The target is a bacterial RNA methyltransferase, possibly a single domain of it.

Target sequence: MAYNEFLTDRVSQFFLEKNVSFKIEKMMGGLCFMVDGKMCVGIVRDEIMARIDPDIYTASLLKPGCKEMNFTGRPIKGFVFLTDEATDLDVHLHYWLQLALDFNPKAKASKKRKKR

Starting antibody Fv: VH: QVQLVESGGGVVRPGRSLRLSCAASGFTFSKHNMNWVRQAPGKGLEWVAYITNDGSYKYYRDSVKGRFTISRDDSKNTLYLQMNSLRTEDTAVYYCARQWEEDEDGSGPLVWLEVWGLGTTVTVSS VL: DIVMTQSPLSLSVTPGEPASISCRSSQSLLLYDLGTFLDWYLQKPGHSPQLLIYLASNRASGVPDRFSGSGSGTEYTLKISRVEAEDVGVYYCMQTLKIPRTFGQGTKLEIK

Folding the sequences together gives this model.
């Protein structure tokens, strides 16, 4: 299991500066930052996975360093991978982290999808 | 009231073509991803193909890729499966199945097959 | 491809007694907080398949509470607390995490 610890520290610092309560869990071969019990961002090796608003998904894929999450063999709207082109500079990293943070309150967890 | 009815099955020789149709009623067809699943005589279920609600993505099992084409016509509430170069191992009952959609726009990741059609039989024999 | 393996492939149950069907996946079906992408279907004799359980543990609409699903990681179980005559048929697990979507081989349930 490999993930960039420097990148992890940068993400942690951003959430701390924003006064965001988060929990780090090992998932999917990397680390996952859980906010309000929902995946917000993840770190696998040198890339960040971000959960962003599906309404901006297609436009976001046009930005440098943003690509489809290919983990499942199909795209899932709202889930993107961010390469070092998207994350090297703090201004770029913080842009993506803020998008994920802004979407997090609207994200739906599996337990809210249960039906009786 | 929600209903899926397949048609277009039949008996054909290997190498020939068939087009299956699945007529949908009782729901907003254009909001749902749709699947084809088949079952060979005396065998289990086998997923064949899936198309997104807007038609932008199509997925196939490897054994039919290049031979089968899934499509939809939302103005007719109809799902299609064009089956070319048929082989004896394609012999099966073919079901269409509606995927659950959490949102009206079909944007969610959830994929279980909530509603199934009645099936149409395809027999490929020499 | 994710391989789904069911056991037993056949079982015969006295009415009123419990039944348990296992399904094992070749890799975890969990996708973060979105759930465990494992569903259960029943195909009654002469009928189309019908959904019983979605996301490992959620009963579909109209499914009696004697049916329950559980499991995590790579091992999943469908339980029927008291088998009834209408429960006869073939039970399939299916994973929907990855393309291609794949089913288990099926478990035939019969009444003794």
């Amino acid at each position: 299991m490999a993930y960039n610890e420097f990148l992890t520290d940068r993400v942690s610092q951003f959430f701390l500066e924003k006064n965001v309560s988060f929990k780090i869990e090992k998932m999917m071969g990397g680390l996952c930052f859980m906010v309000d019990g929902k995946m917000c961002v993840g770190i696998v090796r040198d890339e960040i996975m971000a959960r962003i608003d599906p309404d901006i998904y297609t436009a976001s894929l046009l930005k440098p360093g943003c690509k489809e999450m290919n983990f499942t063999g199909r795209p899932i709207k709202g889930f993107v991978f961010l390469t070092d082109e998207a994350t090297d500079l703090d201004v770029h990293l913080h842009y993506w982290l803020q998008l994920a943070l802004d979407f997090n309150p609207k994200a739906k967890a599996s337990k809210k999808r249960k039906k009786r | 009231q929600v209903q899926l009815v397949e048609s277009g099955g039949g008996v054909v020789r290997p190498g020939r073509s068939l087009r299956l149709s699945c007529a949908a009623s009782g729901f907003t067809f254009s909001k749902h991803n749709m699947n084809w699943v088949r079952q060979a005589p005396g065998k289990g279920l086998e997923w064949v193909a899936y198309i997104t609600n807007d038609g932008s993505y199509k997925y196939y099992r490897d054994s039919v890729k290049g031979r089968f084409t899934i499509s939809r016509d939302d103005s007719k509430n109809t799902l299609y499966l064009q089956m070319n170069s048929l082989r004896t191992e394609d012999t099966a009952v073919y079901y269409c199945a509606r995927q659950w959609e959490e949102d009206e726009d079909g944007s969610g990741p959830l994929v279980w097959l909530e509603v199934w059609g009645l099936g149409t039989t395809v027999t490929v024999s020499s | 491809d994710i391989v789904m393996t069911q056991s037993p492939l056949s079982l015969s149950v006295t009415p009123g007694e419990p039944a348990s069907i296992s399904c094992r996946s070749s890799q975890s079906l969990l996708l973060y907080d979105l759930g465990t992408f494992l569903d259960w279907y029943l195909q009654k004799p002469g009928h189309s398949p019908q959904l019983l359980i979605y996301l490992a543990s959620n009963r579909a609409s109209g499914v009696p509470d004697r049916f329950s699903g559980s499991g995590s990681g790579t091992e999943y179980t469908l339980k029927i607390s008291r088998v009834e005559a209408e429960d006869v048929g073939v039970y399939y697990c299916m994973q929907t995490l990855k393309i291609p979507r794949t089913f288990g081989q099926g478990t035939k349930l019969e009444i003794k």

All structures described here are computed models, and every binding outcome is a prediction drawn from them, not a measurement.

The first mutant carries VH p.Asn33Asp in CDR-H1 (numbering is sequential along each chain), where the asparagine has no stable contact with the target. With this swap in place, predicted binding is stronger than for the starting design. VH Asp33 forms a salt bridge with target Arg74, and the binder settles into a new position in which VH Asn53 also hydrogen-bonds to that arginine, although VH Glu102 loses its bridge to target Lys108. Pairing an acid with the positively charged target loop probably explains the gain. This mutant becomes the baseline, the design on which further swaps are made.

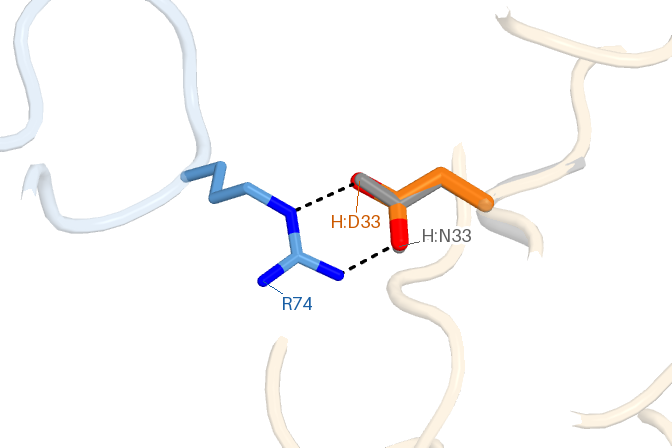
VH p.Asn33Asp near target Arg74, with the old binder overlaid on the new pose, the old side chain gray, the new one orange and the target residue blue. The close-ups each come from a single predicted structure, whose polar contacts are dashed; a bond that most other predictions lack is treated as absent in the text.

VH p.Ser107Thr alters a CDR-H3 serine that makes no lasting contact with the target. Put simply, the swap is predicted to leave the binder sticking about as tightly as before. The threonine only grazes target Ile76, Lys77, Lys111 and Arg113, so its extra methyl group probably buries little surface. The baseline is unchanged.

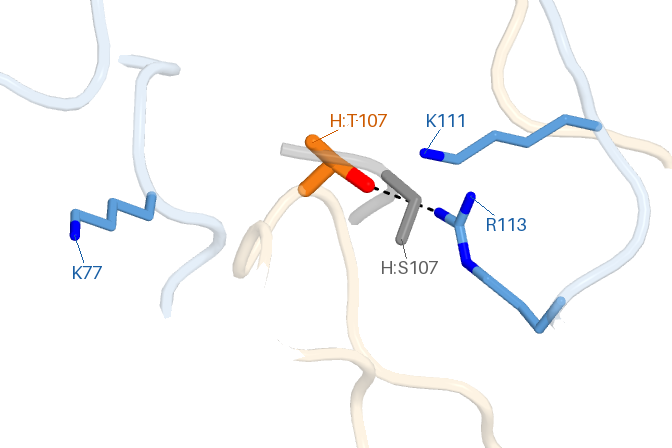
VH p.Ser107Thr with target Lys77, Lys111 and Arg113.

VL p.Arg101Thr replaces a CDR-L3 arginine that hydrogen-bonds to the backbone of target Thr72. In the model, the swap appears highly detrimental to binding. The threonine holds no consistent contact, the binder moves, and VH Asp33 and Asn53 both lose their bonds to target Arg74. The long arginine side chain may therefore help set the orientation on which these VH contacts depend, and the baseline retains it.

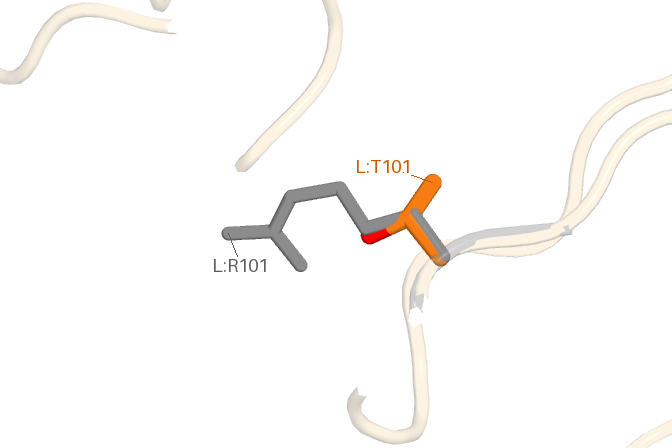
VL p.Arg101Thr, with the old binder overlaid on the new pose.

VH p.Glu102Tyr changes a CDR-H3 glutamate that has no regular target partner in the baseline. Following this swap, the binder is expected to bind about as strongly as before. The tyrosine lies against target Arg74, but this contact seems to offer no net advantage over having an acid nearby. The swap is not carried forward.

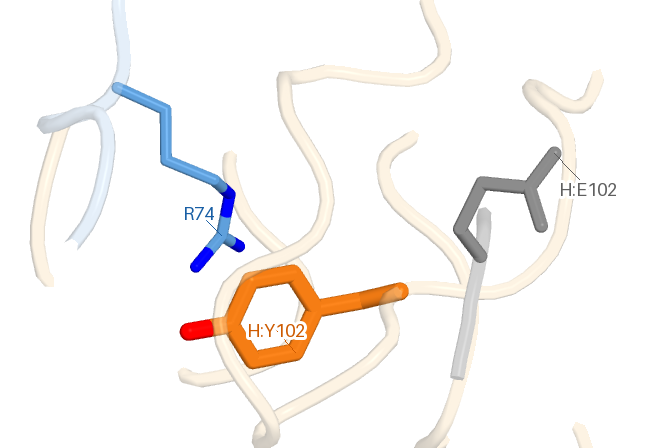
VH p.Glu102Tyr beside target Arg74, with the old binder overlaid on the new pose.

VL p.Tyr54Phe removes the hydroxyl from a framework tyrosine that rests against target Arg113. The predicted consequence is preserved binding. Phenylalanine meets the same arginine, suggesting that the ring makes this contact and the hydroxyl is dispensable. The baseline keeps the tyrosine.

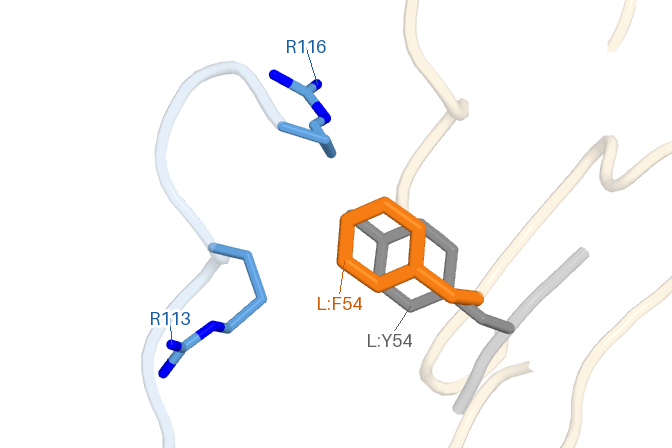
VL p.Tyr54Phe with target Arg113 and Arg116.

VH p.Val111Leu lengthens a CDR-H3 side chain that only brushes target Thr72. With leucine in place, computed binding is stronger than for the baseline. VH Leu111 sits against target Thr72 and Arg74, while salt bridges form from VH Glu102 to target Arg74 and from VH Asp103 to target Lys111. The longer side chain probably fills space along the target loop better, and the gain comes despite loss of the hydrogen bond between VL Arg101 and target Thr72. The swap enters the baseline.

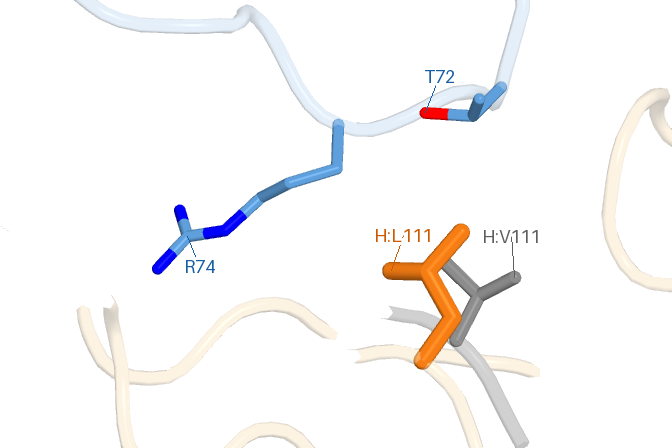
VH p.Val111Leu with target Thr72 and Arg74.

The next mutant combines VH p.Ser107Thr and VH p.Gly108Arg. In the current baseline, the serine contacts target Lys108 and hydrogen-bonds to target Lys111, while the glycine just reaches target Ile76. Put simply, the pair makes the modeled binder stick more tightly. VH Thr107 leans on target Pro54, in a helix, and VH Gly106 gains a main-chain hydrogen bond with target Lys77, although salt bridges to target Lys111 are lost. VH Arg108 merely skims target Ile76, so a change in the shape of CDR-H3 is a plausible cause. The threonine was neutral alone, but in an earlier baseline, so neither swap can take sole credit. Both are carried forward.

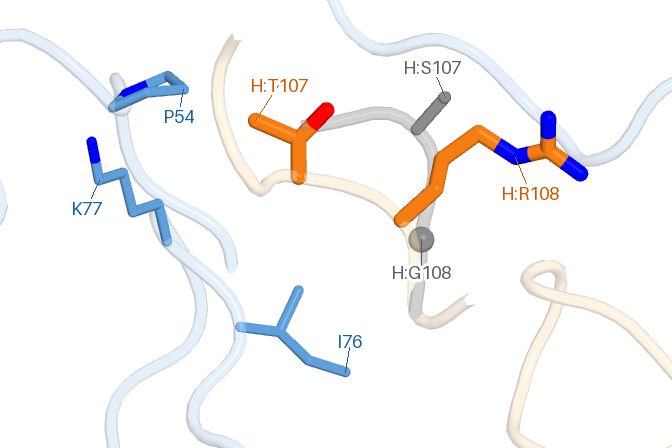
VH p.Ser107Thr and VH p.Gly108Arg with target Pro54, Ile76 and Lys77, the old binder overlaid on the new pose.

VH p.Pro109Val is paired with VL p.Tyr32Phe. The CDR-H3 proline rests on target Ile76, and the CDR-L1 tyrosine lies among target Met27, Met28, Cys32, Met39, Met49 and Phe71. The pair appears inconsequential for predicted binding. Valine keeps the contact with target Ile76, while phenylalanine trades target Phe71 for Met69 and Phe79. Each position seems to exchange one nonpolar fit for a comparable one, though opposing effects could also cancel. Neither swap is kept from this mutant.

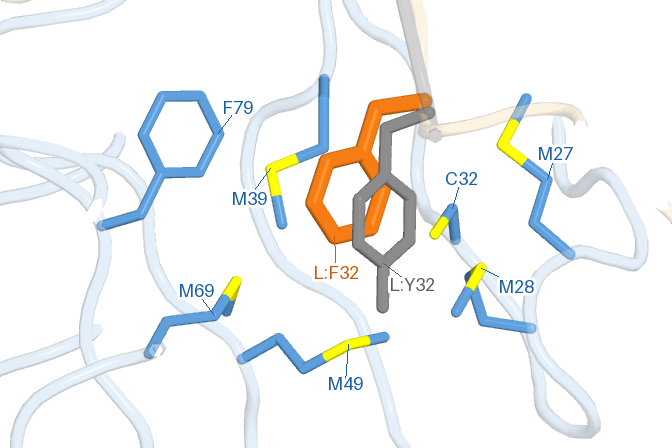
VL p.Tyr32Phe among target Met27, Met28, Cys32, Met39, Met49, Met69 and Phe79.

VL p.Ser57Gln changes a CDR-L2 serine that does not reliably engage the target. Following the swap, the binder is predicted to bind about as strongly as the baseline. Glutamine finds no lasting partner either, probably because the position is peripheral, and the serine stays.

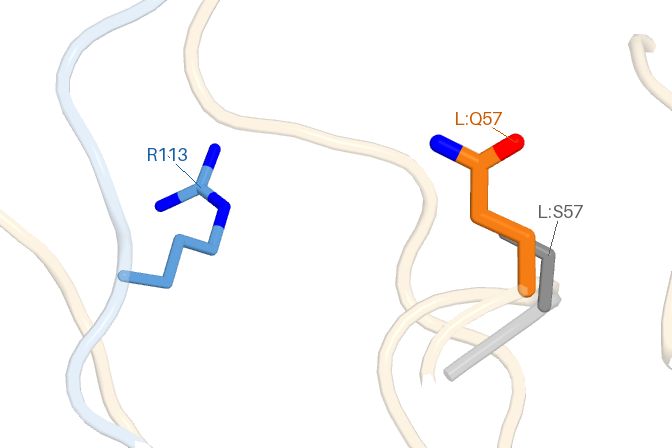
VL p.Ser57Gln with target Arg113.

Another mutant joins VH p.Asp33Gln with VL p.Leu97Met. The aspartate forms a salt bridge with target Arg74, and the CDR-L3 leucine contacts target Met28. The computed consequence is greatly weakened binding. VL Met97 still meets target Met28, whereas the neutral VH Gln33 makes only glancing contact with target Arg74. Loss of the charge pair is the likelier cause and agrees with the earlier comparison of asparagine and aspartate, although the methionine is not tested alone. Both swaps are discarded.

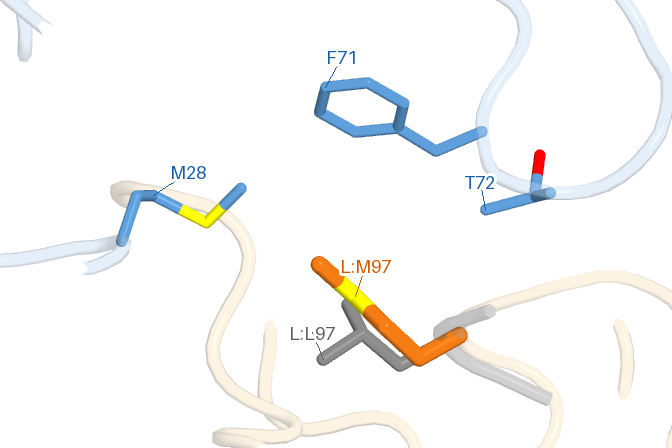
VL p.Leu97Met with target Met28, Phe71 and Thr72.

VH p.Asp103Ser is tested together with VL p.Tyr32Phe. The CDR-H3 aspartate has no persistent contact in this baseline, and the tyrosine occupies the methionine-rich target patch that includes Met28, Met39 and Met49. With both swaps in place, predicted binding is stronger than for the baseline. VL Phe32 gains target Met69 and Phe79 while leaving Met27 and Phe71, and VL Ile99 gains a main-chain hydrogen bond with target Phe71 and contacts with target Thr72 and Gly73. VH Ser103 has no firm partner. Similar contacts arose without benefit when the phenylalanine accompanied VH p.Pro109Val, so they do not fully explain the result, and the credit cannot be divided. Both swaps join the baseline.

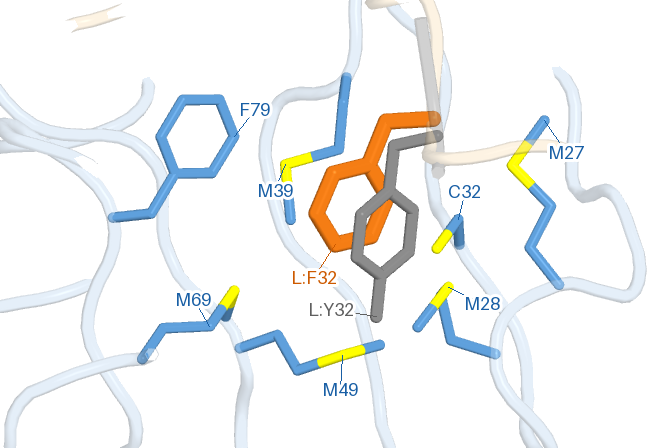
VL p.Tyr32Phe surrounded by target Met27, Met28, Cys32, Met39, Met49, Met69 and Phe79.

VL p.Arg101Gly removes the CDR-L3 arginine side chain, which in this baseline again hydrogen-bonds to the backbone of target Thr72. Put simply, the swap is expected to make the binder stick far less tightly. Glycine does not engage the target, and the binder repositions: VH Thr52 and Asn53 let go of target Arg74, while VH Tyr50 moves to it from target Gly73. As with threonine at this position, the disturbance spreads to VH, which supports a role for the arginine in orienting the binder. The baseline stands.

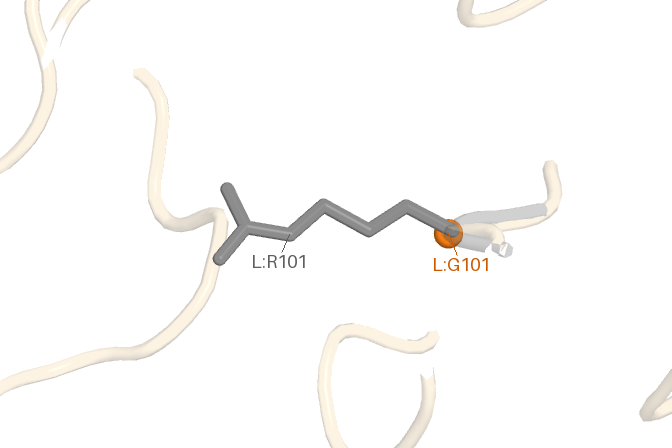
VL p.Arg101Gly, with the old binder overlaid on the new pose.

VL p.Phe32Gly removes the ring that lies against target Met28, Cys32, Met39, Met49, Met69 and Phe79. The swap appears to matter little for modeled binding. Glycine makes only faint contact with target Met27, Met34 and Met39, but VL Leu31 moves from target Met28 to Met27 and Met39, and VL Leu34 also reaches target Met39. These neighboring leucines may cover enough of the hydrophobic patch to compensate. Phenylalanine remains in the baseline.

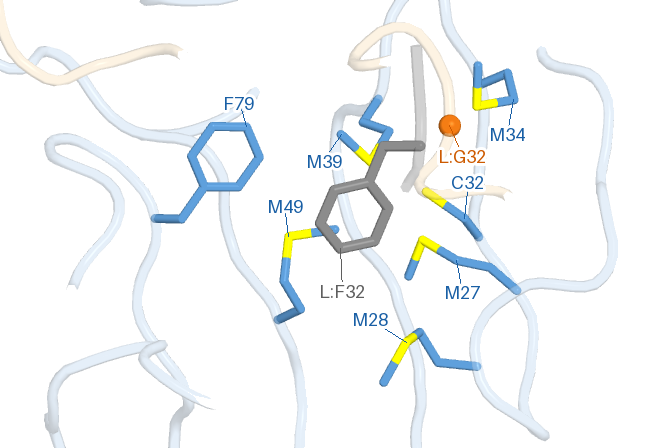
VL p.Phe32Gly with target Met27, Met28, Cys32, Met34, Met39, Met49 and Phe79.

VH p.Tyr59Ser replaces a CDR-H2 tyrosine that lies against target Gly73 and hydrogen-bonds to its backbone. Following this swap, the binder is predicted to bind more strongly. Serine scarcely reaches target Gly73 and nothing is gained elsewhere, so the contacts do not explain the improvement. Relief of crowding beside the target loop is one possibility. The swap is carried forward.

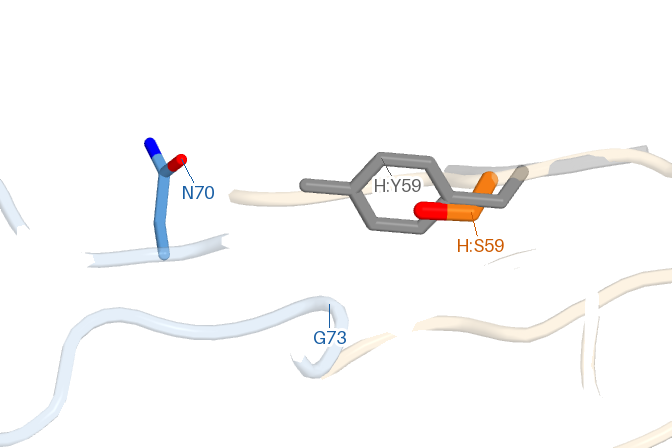
VH p.Tyr59Ser with target Asn70 and Gly73.

VH p.Asp105Asn and VH p.Arg108Glu alter charges in CDR-H3, where the aspartate lightly touches target Lys77 and the arginine grazes target Ala109 and Ser110. The predicted consequence is essentially preserved binding. VH Asn105 remains at the edge of target Lys77, and VH Glu108 only brushes target Lys111. Neither position forms a salt bridge to the target before or after, which may be why the altered charges are tolerated. The baseline does not change.

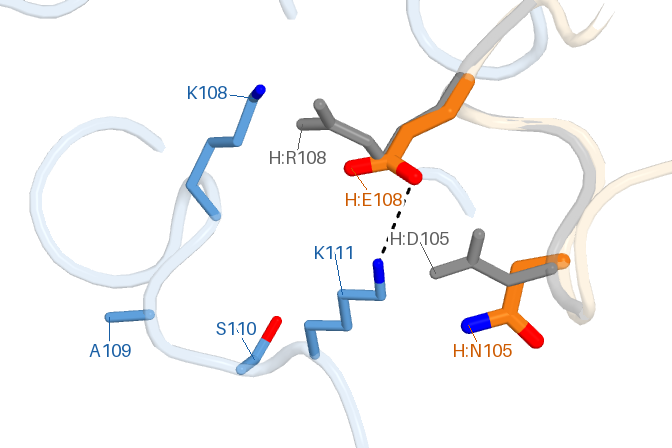
VH p.Arg108Glu and VH p.Asp105Asn with target Lys108, Ala109, Ser110 and Lys111.

VL p.Leu31Met is combined with VL p.Asp33Asn in CDR-L1. The leucine contacts target Met28 and Phe71. The aspartate forms a salt bridge with target Arg51, rests against target Lys38 and hydrogen-bonds to target Ser110 and the backbone of target Met39. With these swaps in place, computed binding is weaker than for the baseline. VL Met31 keeps the leucine's partners and adds target Ile76, while VL Asn33 retains the hydrogen bonds and adds target Met34 but loses the salt bridge. The missing charge is the likely cause, although neither swap is tested separately. Both are rejected.

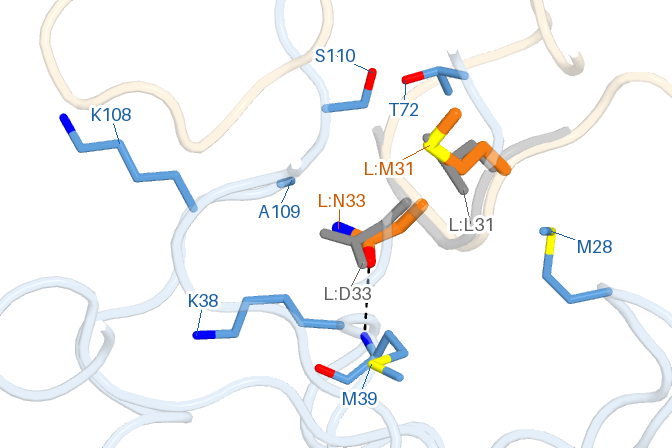
VL p.Asp33Asn and VL p.Leu31Met with target Met28, Lys38, Met39, Thr72, Lys108, Ala109 and Ser110.

The best design overall is the baseline established by VH p.Tyr59Ser. It also carries VH p.Asn33Asp, p.Asp103Ser, p.Ser107Thr, p.Gly108Arg and p.Val111Leu, together with VL p.Tyr32Phe. Its predicted binding is far stronger than that of the starting design, and its interface is modeled with confidence.

Final sequence: VH: QVQLVESGGGVVRPGRSLRLSCAASGFTFSKHDMNWVRQAPGKGLEWVAYITNDGSYKSYRDSVKGRFTISRDDSKNTLYLQMNSLRTEDTAVYYCARQWEESEDGTRPLLWLEVWGLGTTVTVSS VL: DIVMTQSPLSLSVTPGEPASISCRSSQSLLLFDLGTFLDWYLQKPGHSPQLLIYLASNRASGVPDRFSGSGSGTEYTLKISRVEAEDVGVYYCMQTLKIPRTFGQGTKLEIK

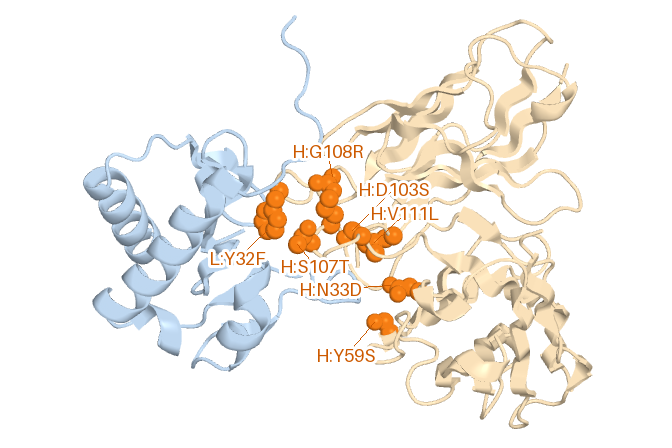
The whole final complex, with the target pale blue, the binder pale orange and side chains that differ from the start as orange spheres.

For this target, the predictions favor a binder that grips the target loop from Phe71 to Lys77 and complements the charge of its Arg74. That calls for an acid at VH position 33, leucine in preference to valine at VH position 111, and arginine at VL position 101, which seems to hold the binder's orientation. At VH position 59, a small serine is preferred to tyrosine even though it touches less of the target. VH Thr107 and Arg108 are favored as a pair, with no clear need for the positive charge.

On the methionine-rich target patch, the models place nonpolar side chains at VL positions 31, 32 and 34, although the central ring is dispensable when the leucines are present. Beside them, the predictions appear to favor aspartate at VL position 33, facing target Arg51. They argue against replacing VL Arg101 with a small residue and, with less certainty for VL than for VH, against a neutral amide in place of either Asp33. The swaps tried at VL positions 54 and 57 and VH position 102 bring no predicted gain, and added contact alone is an unreliable guide to a better design.